Target, a DUF4411 family protein from Alphaproteobacteria: MARYCLDTSWISNPLIEMPPDVHVSLWSKVIEMIRAGHFCWTMEIWEELNGSIHGDVGQCLADCKDECCLEVGKGPWDWERYLTLVEDYRVKYKHFISEYNGNRKGTIGVNDCSIVALGATLCLPVASMERRNTNPSPIRIRIPELCDQEGVAHFDLTELLRNERITL

Starting 64-residue minibinder: MSAAFFDPDGFLLTDADFDRLDAENPKLARALRRYYSDEGPRMPRAFRRIRRRAVRALLRRFRR

Structure prediction before any mutation:
Amino acid sequence: MARYCLDTSWISNPLIEMPPDVHVSLWSKVIEMIRAGHFCWTMEIWEELNGSIHGDVGQCLADCKDECCLEVGKGPWDWERYLTLVEDYRVKYKHFISEYNGNRKGTIGVNDCSIVALGATLCLPVASMERRNTNPSPIRIRIPELCDQEGVAHFDLTELLRNERITL
Amino acid sequence: MSAAFFDPDGFLLTDADFDRLDAENPKLARALRRYYSDEGPRMPRAFRRIRRRAVRALLRRFRR
């Protein structure tokens, strides 16, 4: 049963900073959660995961794709609400969206809009490693700020493990 | 042969499709009309891909 909408950064950032050859217990728990179906994502996020996450974690995500990836037009989930929200976010946040603004760095993109729209649709938190912006910016926001704007909870790695009562 | 064969974004909902969608989900109908009217091919490729998936899903439902 899905508990979190997975952004790629929730996997990719810790792979760099806490690599599996050193942080064995962390990655055992992460793989366990993925195989338990605790995460879901969209096709937009899947394409990013599949292209960037390798090794045992990458294989785990691929093994679970058919159960965890929510596809537009398939299954009982409210993909029509999801599509409506993606379009609403496209218009509302256009001046922040990287792809509309010369691939601007440090701000949300289409995939971020996708996963936050999924979170809003399913009433599930988004798991992401993006840091909260402590200084307001007229041209940049990050996933946690988008989540705040849209009433979606956001968990980084530590927050999620704490929420699951996981100690390493 | 149709424009859709040479333009992946060329799968279009007809007026009858939009009439049906207006009755079933007016918010989505308005959202999709914005995709067609505001920017068309100037929309970033990643958003156009989401639009294409949406249209294909709706066409499959309406053409059953």

The site was a mostly helical face of the target, where hydrophobic Trp79, Leu83, Val86 and Val110 sat among acidic Glu44, Glu47, Glu80 and Glu87, with Arg90 and Tyr100 toward one end. The binder met it mainly with helices 2 and 3 and the loop between them. All structures and binding effects here are model predictions, not experimental findings. Each step mutated the binder's parent sequence, meaning the best design up to that point.

Step 1 combined D7S, A23R, E24R and F47Y, and this binder was predicted to bind more tightly than the starting design. In helix 1, Arg24 formed a salt bridge with target Glu80, plausibly helped by swapping a negative charge for a positive one. In helix 3, Tyr47 kept the old phenylalanine's contacts with target Val86, Arg90, Tyr100 and Val110, but left Ile97. Positions 7 and 23 had no steady contact before or after. No single mutation could take the credit, and all four entered the parent sequence.

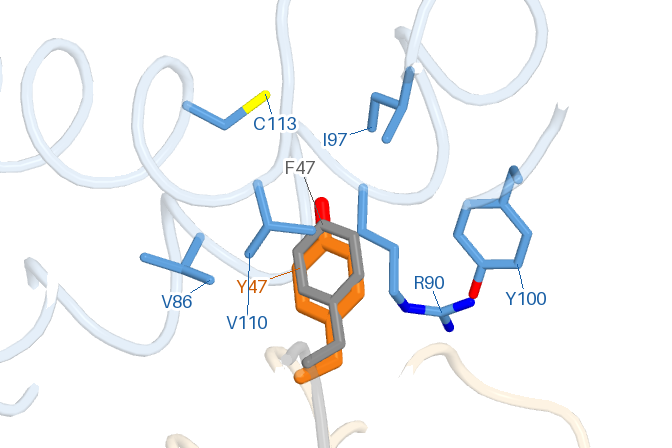
F47Y among target Val86, Arg90, Tyr100 and Val110, with the old side chain gray, the new one orange and target residues blue. Dashes in these pictures mark polar contacts in a single prediction; the description keeps to bonds found in a majority of the models.

In step 2, A31E with E39R probably impaired binding severely. Ala31 in helix 2 had rested against target Glu87, and glutamate there put a negative charge beside both Glu87 and Asp88. In the loop, Arg39 gave up the salt bridge that Glu39 had made with target Arg90. Both looked like charge mismatches, and neither was kept.

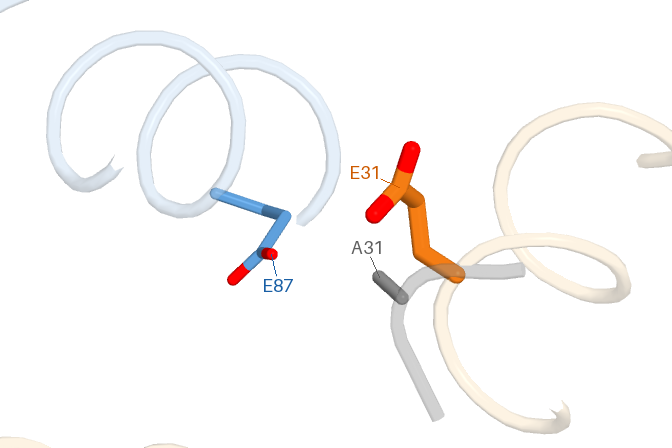
A31E beside target Glu87.

Following Y47F and L58Y in step 3, the complex showed much weaker predicted binding, so the parent sequence stayed. Phe47 regained target Ile97, while Tyr58 in helix 3 still touched target Trp79 and added a hydrogen bond to Glu80. However, binder Asn25 lost its own hydrogen bond to Glu80, and binder Leu28 came away from Glu80 and Leu83. The larger ring at 58 may have displaced them.

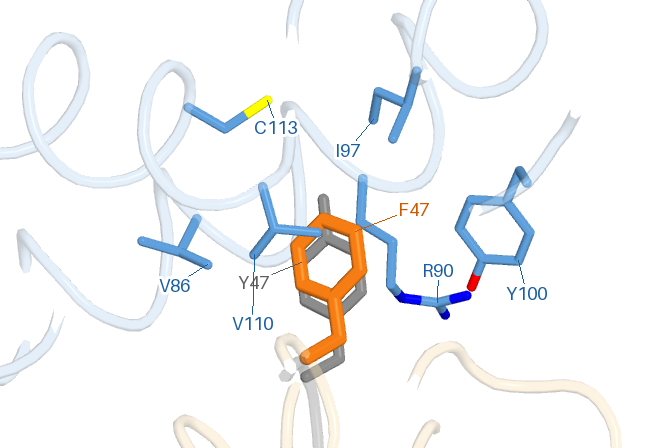
Y47F among target Val86, Arg90, Ile97 and Tyr100.

The step 4 variant, K27E, Y47L, I50R and R61Y, was a drop, with far worse predicted binding. It could not be placed reliably on the target, so only the old contacts offered clues. Lys27 had touched target Thr84, Tyr47 and Ile50 had shared Val86, and Arg61 had paired with Glu80. Hydrophobic packing and charge pairing may both have suffered.

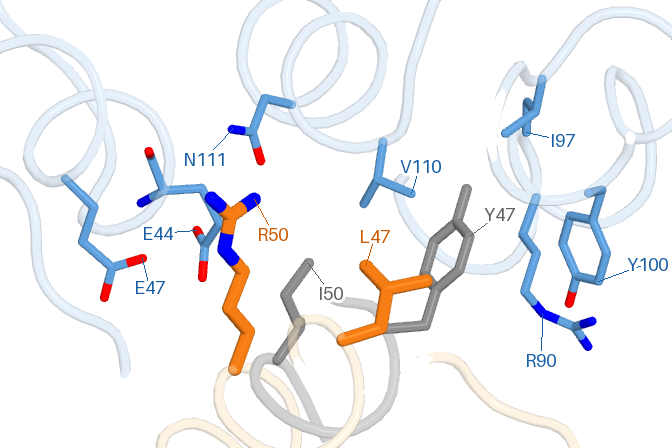
Y47L and I50R laid onto the earlier design's pose, near target Glu44, Glu47, Arg90 and Tyr100.

Step 5 tried L28M with A57D, which was predicted to bind far more loosely and was discarded. No dependable binding geometry emerged. Leu28 in helix 2 had sat against target Glu80 and Leu83, and Ala57 in helix 3 against Val72 and Trp79. Aspartate is costly to bury against such nonpolar neighbors, although the methionine could also have contributed.

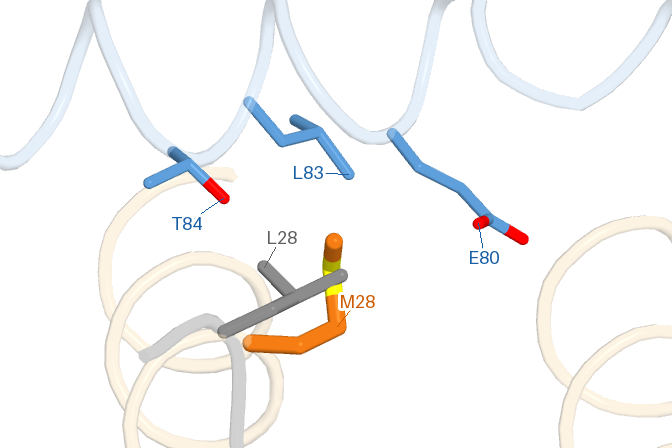
L28M near target Glu80, Leu83 and Thr84.

In step 6, L28I with Y47R probably weakened binding a great deal, and the parent sequence stood. The binder's placement was again uncertain. Isoleucine branches closer to the backbone than leucine and may have fitted target Leu83 differently. Arginine at 47 would have replaced an aromatic ring with a positive charge near target Arg90.

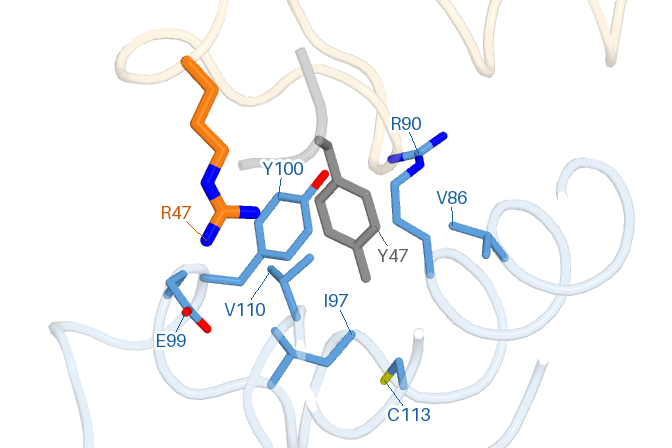
Y47R laid onto the earlier design's pose, near target Val86, Arg90, Tyr100 and Val110.

After A57V and R61K in step 7, predicted binding fell sharply, and both were left behind. Val57 kept target Val72 and Trp79 and reached Gly73, but neighboring binder Leu58 lost Trp79. Lys61 still touched Trp79, without arginine's salt bridge to Glu80. Extra bulk at 57 and shorter reach at 61 could each have loosened this end of helix 3.

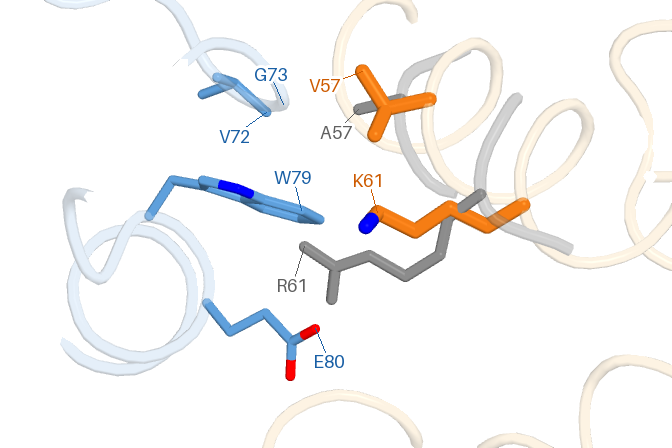
A57V and R61K near target Val72, Gly73, Trp79 and Glu80.

The R42K and A57L variant of step 8 was dropped too, as its modelled binding was far worse. There was no trustworthy complex to inspect. Arg42 in the loop had only grazed target Tyr100, whereas Ala57 had lain against Val72 and Trp79, making crowding by leucine the more obvious suspect.

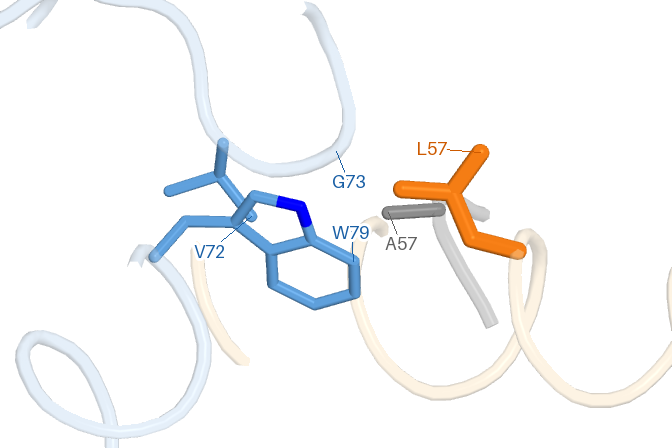
A57L near target Val72, Gly73 and Trp79.

With R34Y and R42N in step 9, the binder was predicted to bind more loosely, so the parent sequence was retained. Arg34 in helix 2 had formed a salt bridge with target Glu87, despite lying near the like charge of Arg90. Tyr34 merely brushed Arg90, and Asn42 had no steady contact. Losing the bridge seemed to outweigh any relief from repulsion.

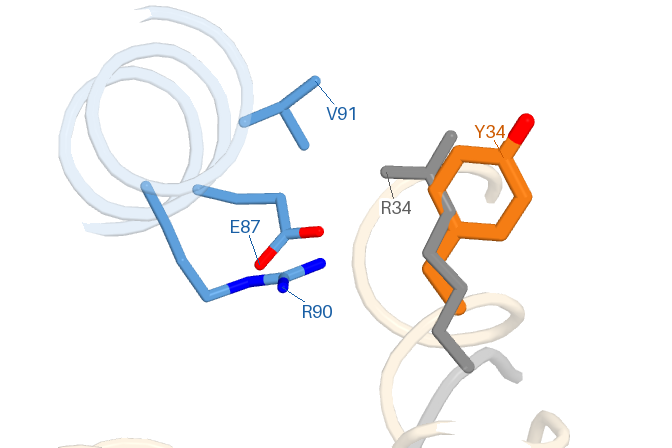
R34Y near target Glu87, Arg90 and Val91.

Step 10 brought together A46Q, Y47N, A54V and L58Y, which probably damaged binding heavily and were not kept. The model found no convincing placement. Ala46 and Ala54 had rested on target Val110 and Leu83 respectively, and Leu58 on Trp79. Enlarging all three while shrinking Tyr47 to a small polar residue likely spoiled the fit of helix 3.

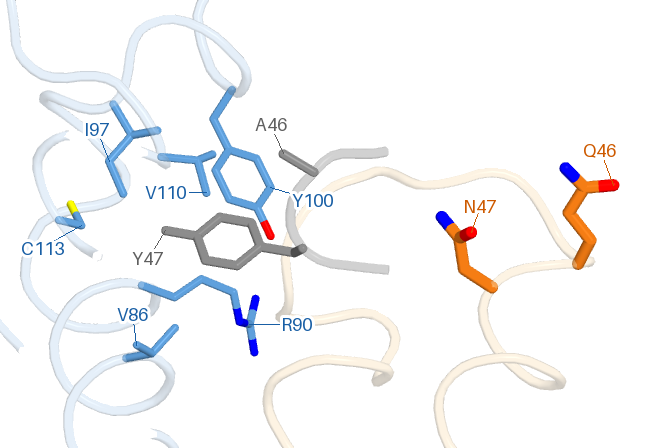
Y47N and A46Q laid onto the earlier design's pose, near target Val86, Arg90, Tyr100 and Val110.

Following L28I, P44N, R49F and R51K in step 11, computed binding was much poorer, and the set was rejected. The new contacts could not be determined. Besides altering Leu28, it removed the loop proline that lay on target Glu99 and Tyr100, and the helix 3 arginines that paired with target Glu47 (from 49) and Glu87 (from 51). The blame could not be divided among them.

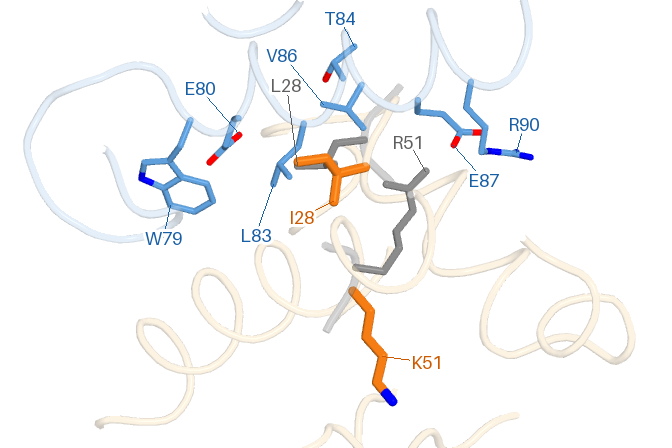
L28I and R51K laid onto the earlier design's pose, near target Glu80, Leu83, Glu87 and Arg90.

Step 12's variant, L28K with R53N, was a drop, expected to bind far worse. It had no well-defined position on the target. Lysine might have suited target Glu80, but was a doubtful substitute for leucine against Leu83. In helix 3, neutral asparagine could not reproduce the salt bridges from Arg53 to target Glu44 and Glu47.

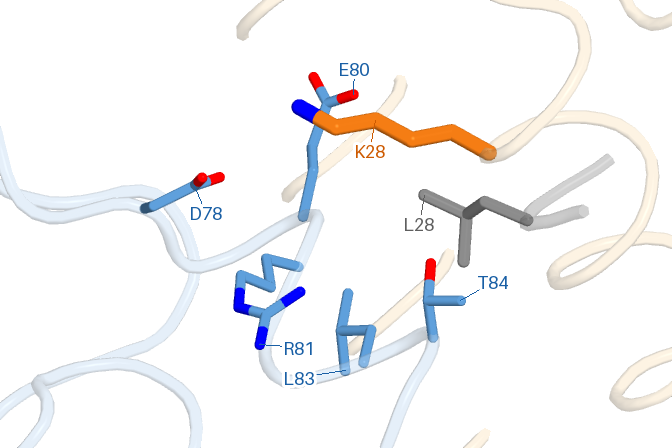
L28K laid onto the earlier design's pose, near target Glu80, Leu83 and Thr84.

In step 13, the binder carrying K27L, L28M, E39V and R53K was predicted to bind far more loosely, leaving the parent sequence unchanged. Its placement was unreliable as well. Valine removed the charge that had paired with target Arg90, and the other mutations altered residues facing Thr84, Leu83 and the Glu44 and Glu47 pair. Even keeping a positive charge at 53 did not preserve the predicted complex in this company.

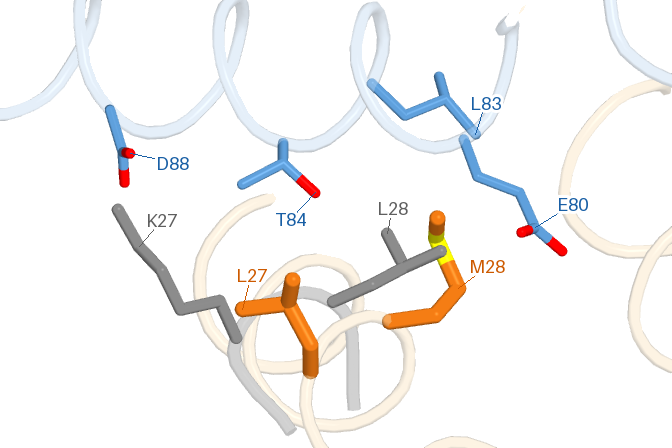
L28M and K27L near target Glu80, Leu83, Thr84 and Asp88.

Step 14's R24N, A31L, R42F and R51L probably cost a great deal of binding, and none was carried forward. Asn24 lost the salt bridge to target Glu80, and Leu51 lost the one to Glu87. Leu31 still touched Glu87, setting a bulkier nonpolar group against an acid, while Phe42 found no steady partner. Binder Met43 also slipped off target Arg90, suggesting a wider disturbance.

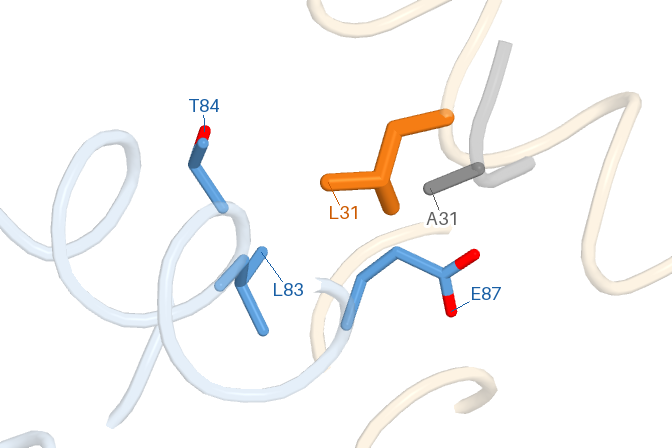
A31L near target Leu83, Thr84 and Glu87.

Following R30E and R51M in step 15, the complex showed improved predicted binding, and both joined the parent sequence. Position 30 in helix 2 had no steady target contact either way. Arg51 had paired with target Glu87 but also sat close to Arg90, whereas Met51 just grazed Leu83. Binder Tyr47 now packed against Glu87 and hydrogen-bonded to it, and Pro44 reached target Val110, though Tyr47 left Tyr100 and binder Ile50 left Val86.

Removing Arg51 may have eased repulsion and freed Glu87 for the tyrosine. If so, step 14's loss came from its other mutations or from leucine itself, though R51M was never tried alone.

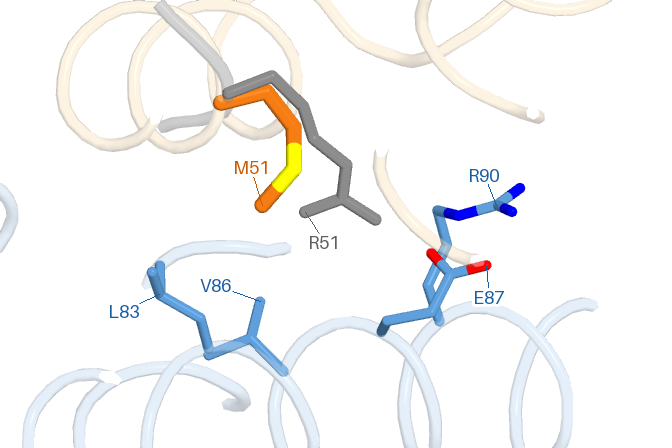
R51M near target Leu83, Val86, Glu87 and Arg90.

The step 16 variant, F11Q with R42G, was no gain and no loss, with about the same predicted binding, so the parent sequence stayed. Loop position 11 made no steady target contact with either residue, and Gly42 skimmed target Tyr100 much as arginine had. Neither side chain seemed to matter much to the interface.

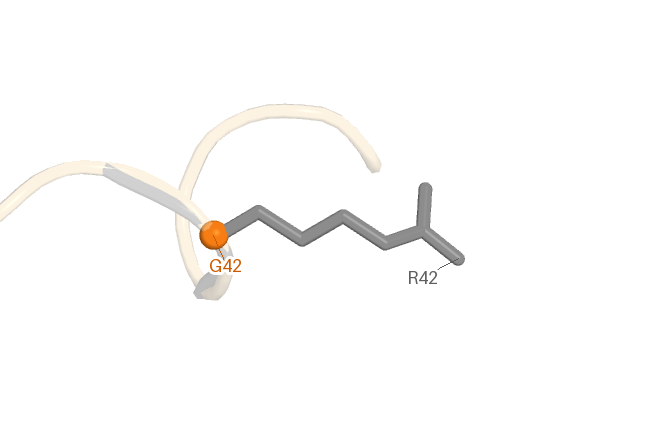
R42G, with no target residue close enough to be drawn.

With A46G and A57L in step 17, the binder was predicted to bind more loosely, and neither was adopted. Gly46 lacked the methyl group that had met target Val110 and barely reached it or Glu99. Leu57 touched target Val72 and Gly73 but lost Trp79, and binder Arg61 lost its bridge to Glu80. That again suggested limited room at 57, although glycine may also have destabilized helix 3.

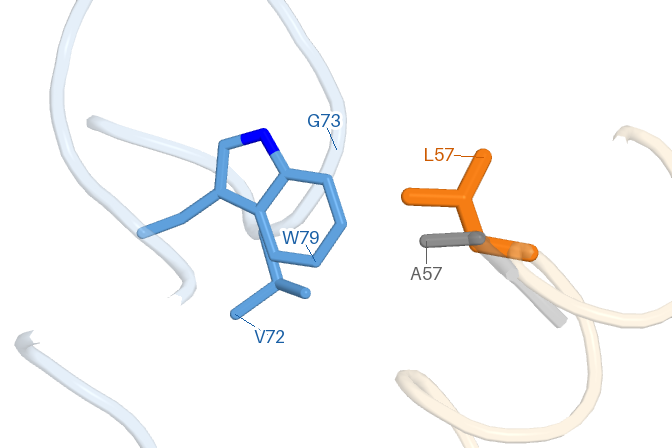
A57L beside target Val72, Gly73 and Trp79.

The best design overall came from step 15 and carried D7S, A23R, E24R, R30E, F47Y and R51M. It had a confidently modelled interface and far better predicted binding than the start.

Final sequence: MSAAFFSPDGFLLTDADFDRLDRRNPKLAEALRRYYSDEGPRMPRAYRRIMRRAVRALLRRFRR

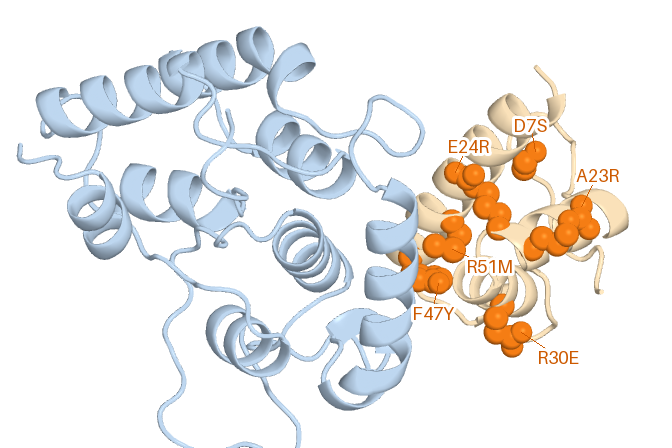
The whole final complex, with the target pale blue, the binder pale orange and side chains that differ from the start as orange spheres.

For this target, the predictions favored positive binder residues facing its acids: Arg24 and Arg61 at Glu80, Lys27 at Asp88, Arg34 at Glu87, Arg49 at Glu47, and Arg53 at Glu44 and Glu47. Near target Arg90, they favored acidic Glu39 and uncharged Met51. The packing rested on binder Tyr47, whose ring met target Val86, Arg90 and Val110 while hydrogen-bonding to Glu87, along with Leu28 on target Leu83, Leu58 on Trp79 and Pro44 on Tyr100. Small alanines suited binder positions 31, 46, 54 and 57, while 11 and 42 appeared tolerant.

The predictions argued against replacing binder Leu28 or Tyr47, adding bulk or charge at 31 or 57, and giving up the salt bridges to target Glu80 and Arg90. Since every step changed several residues, these preferences remain inferences from combinations.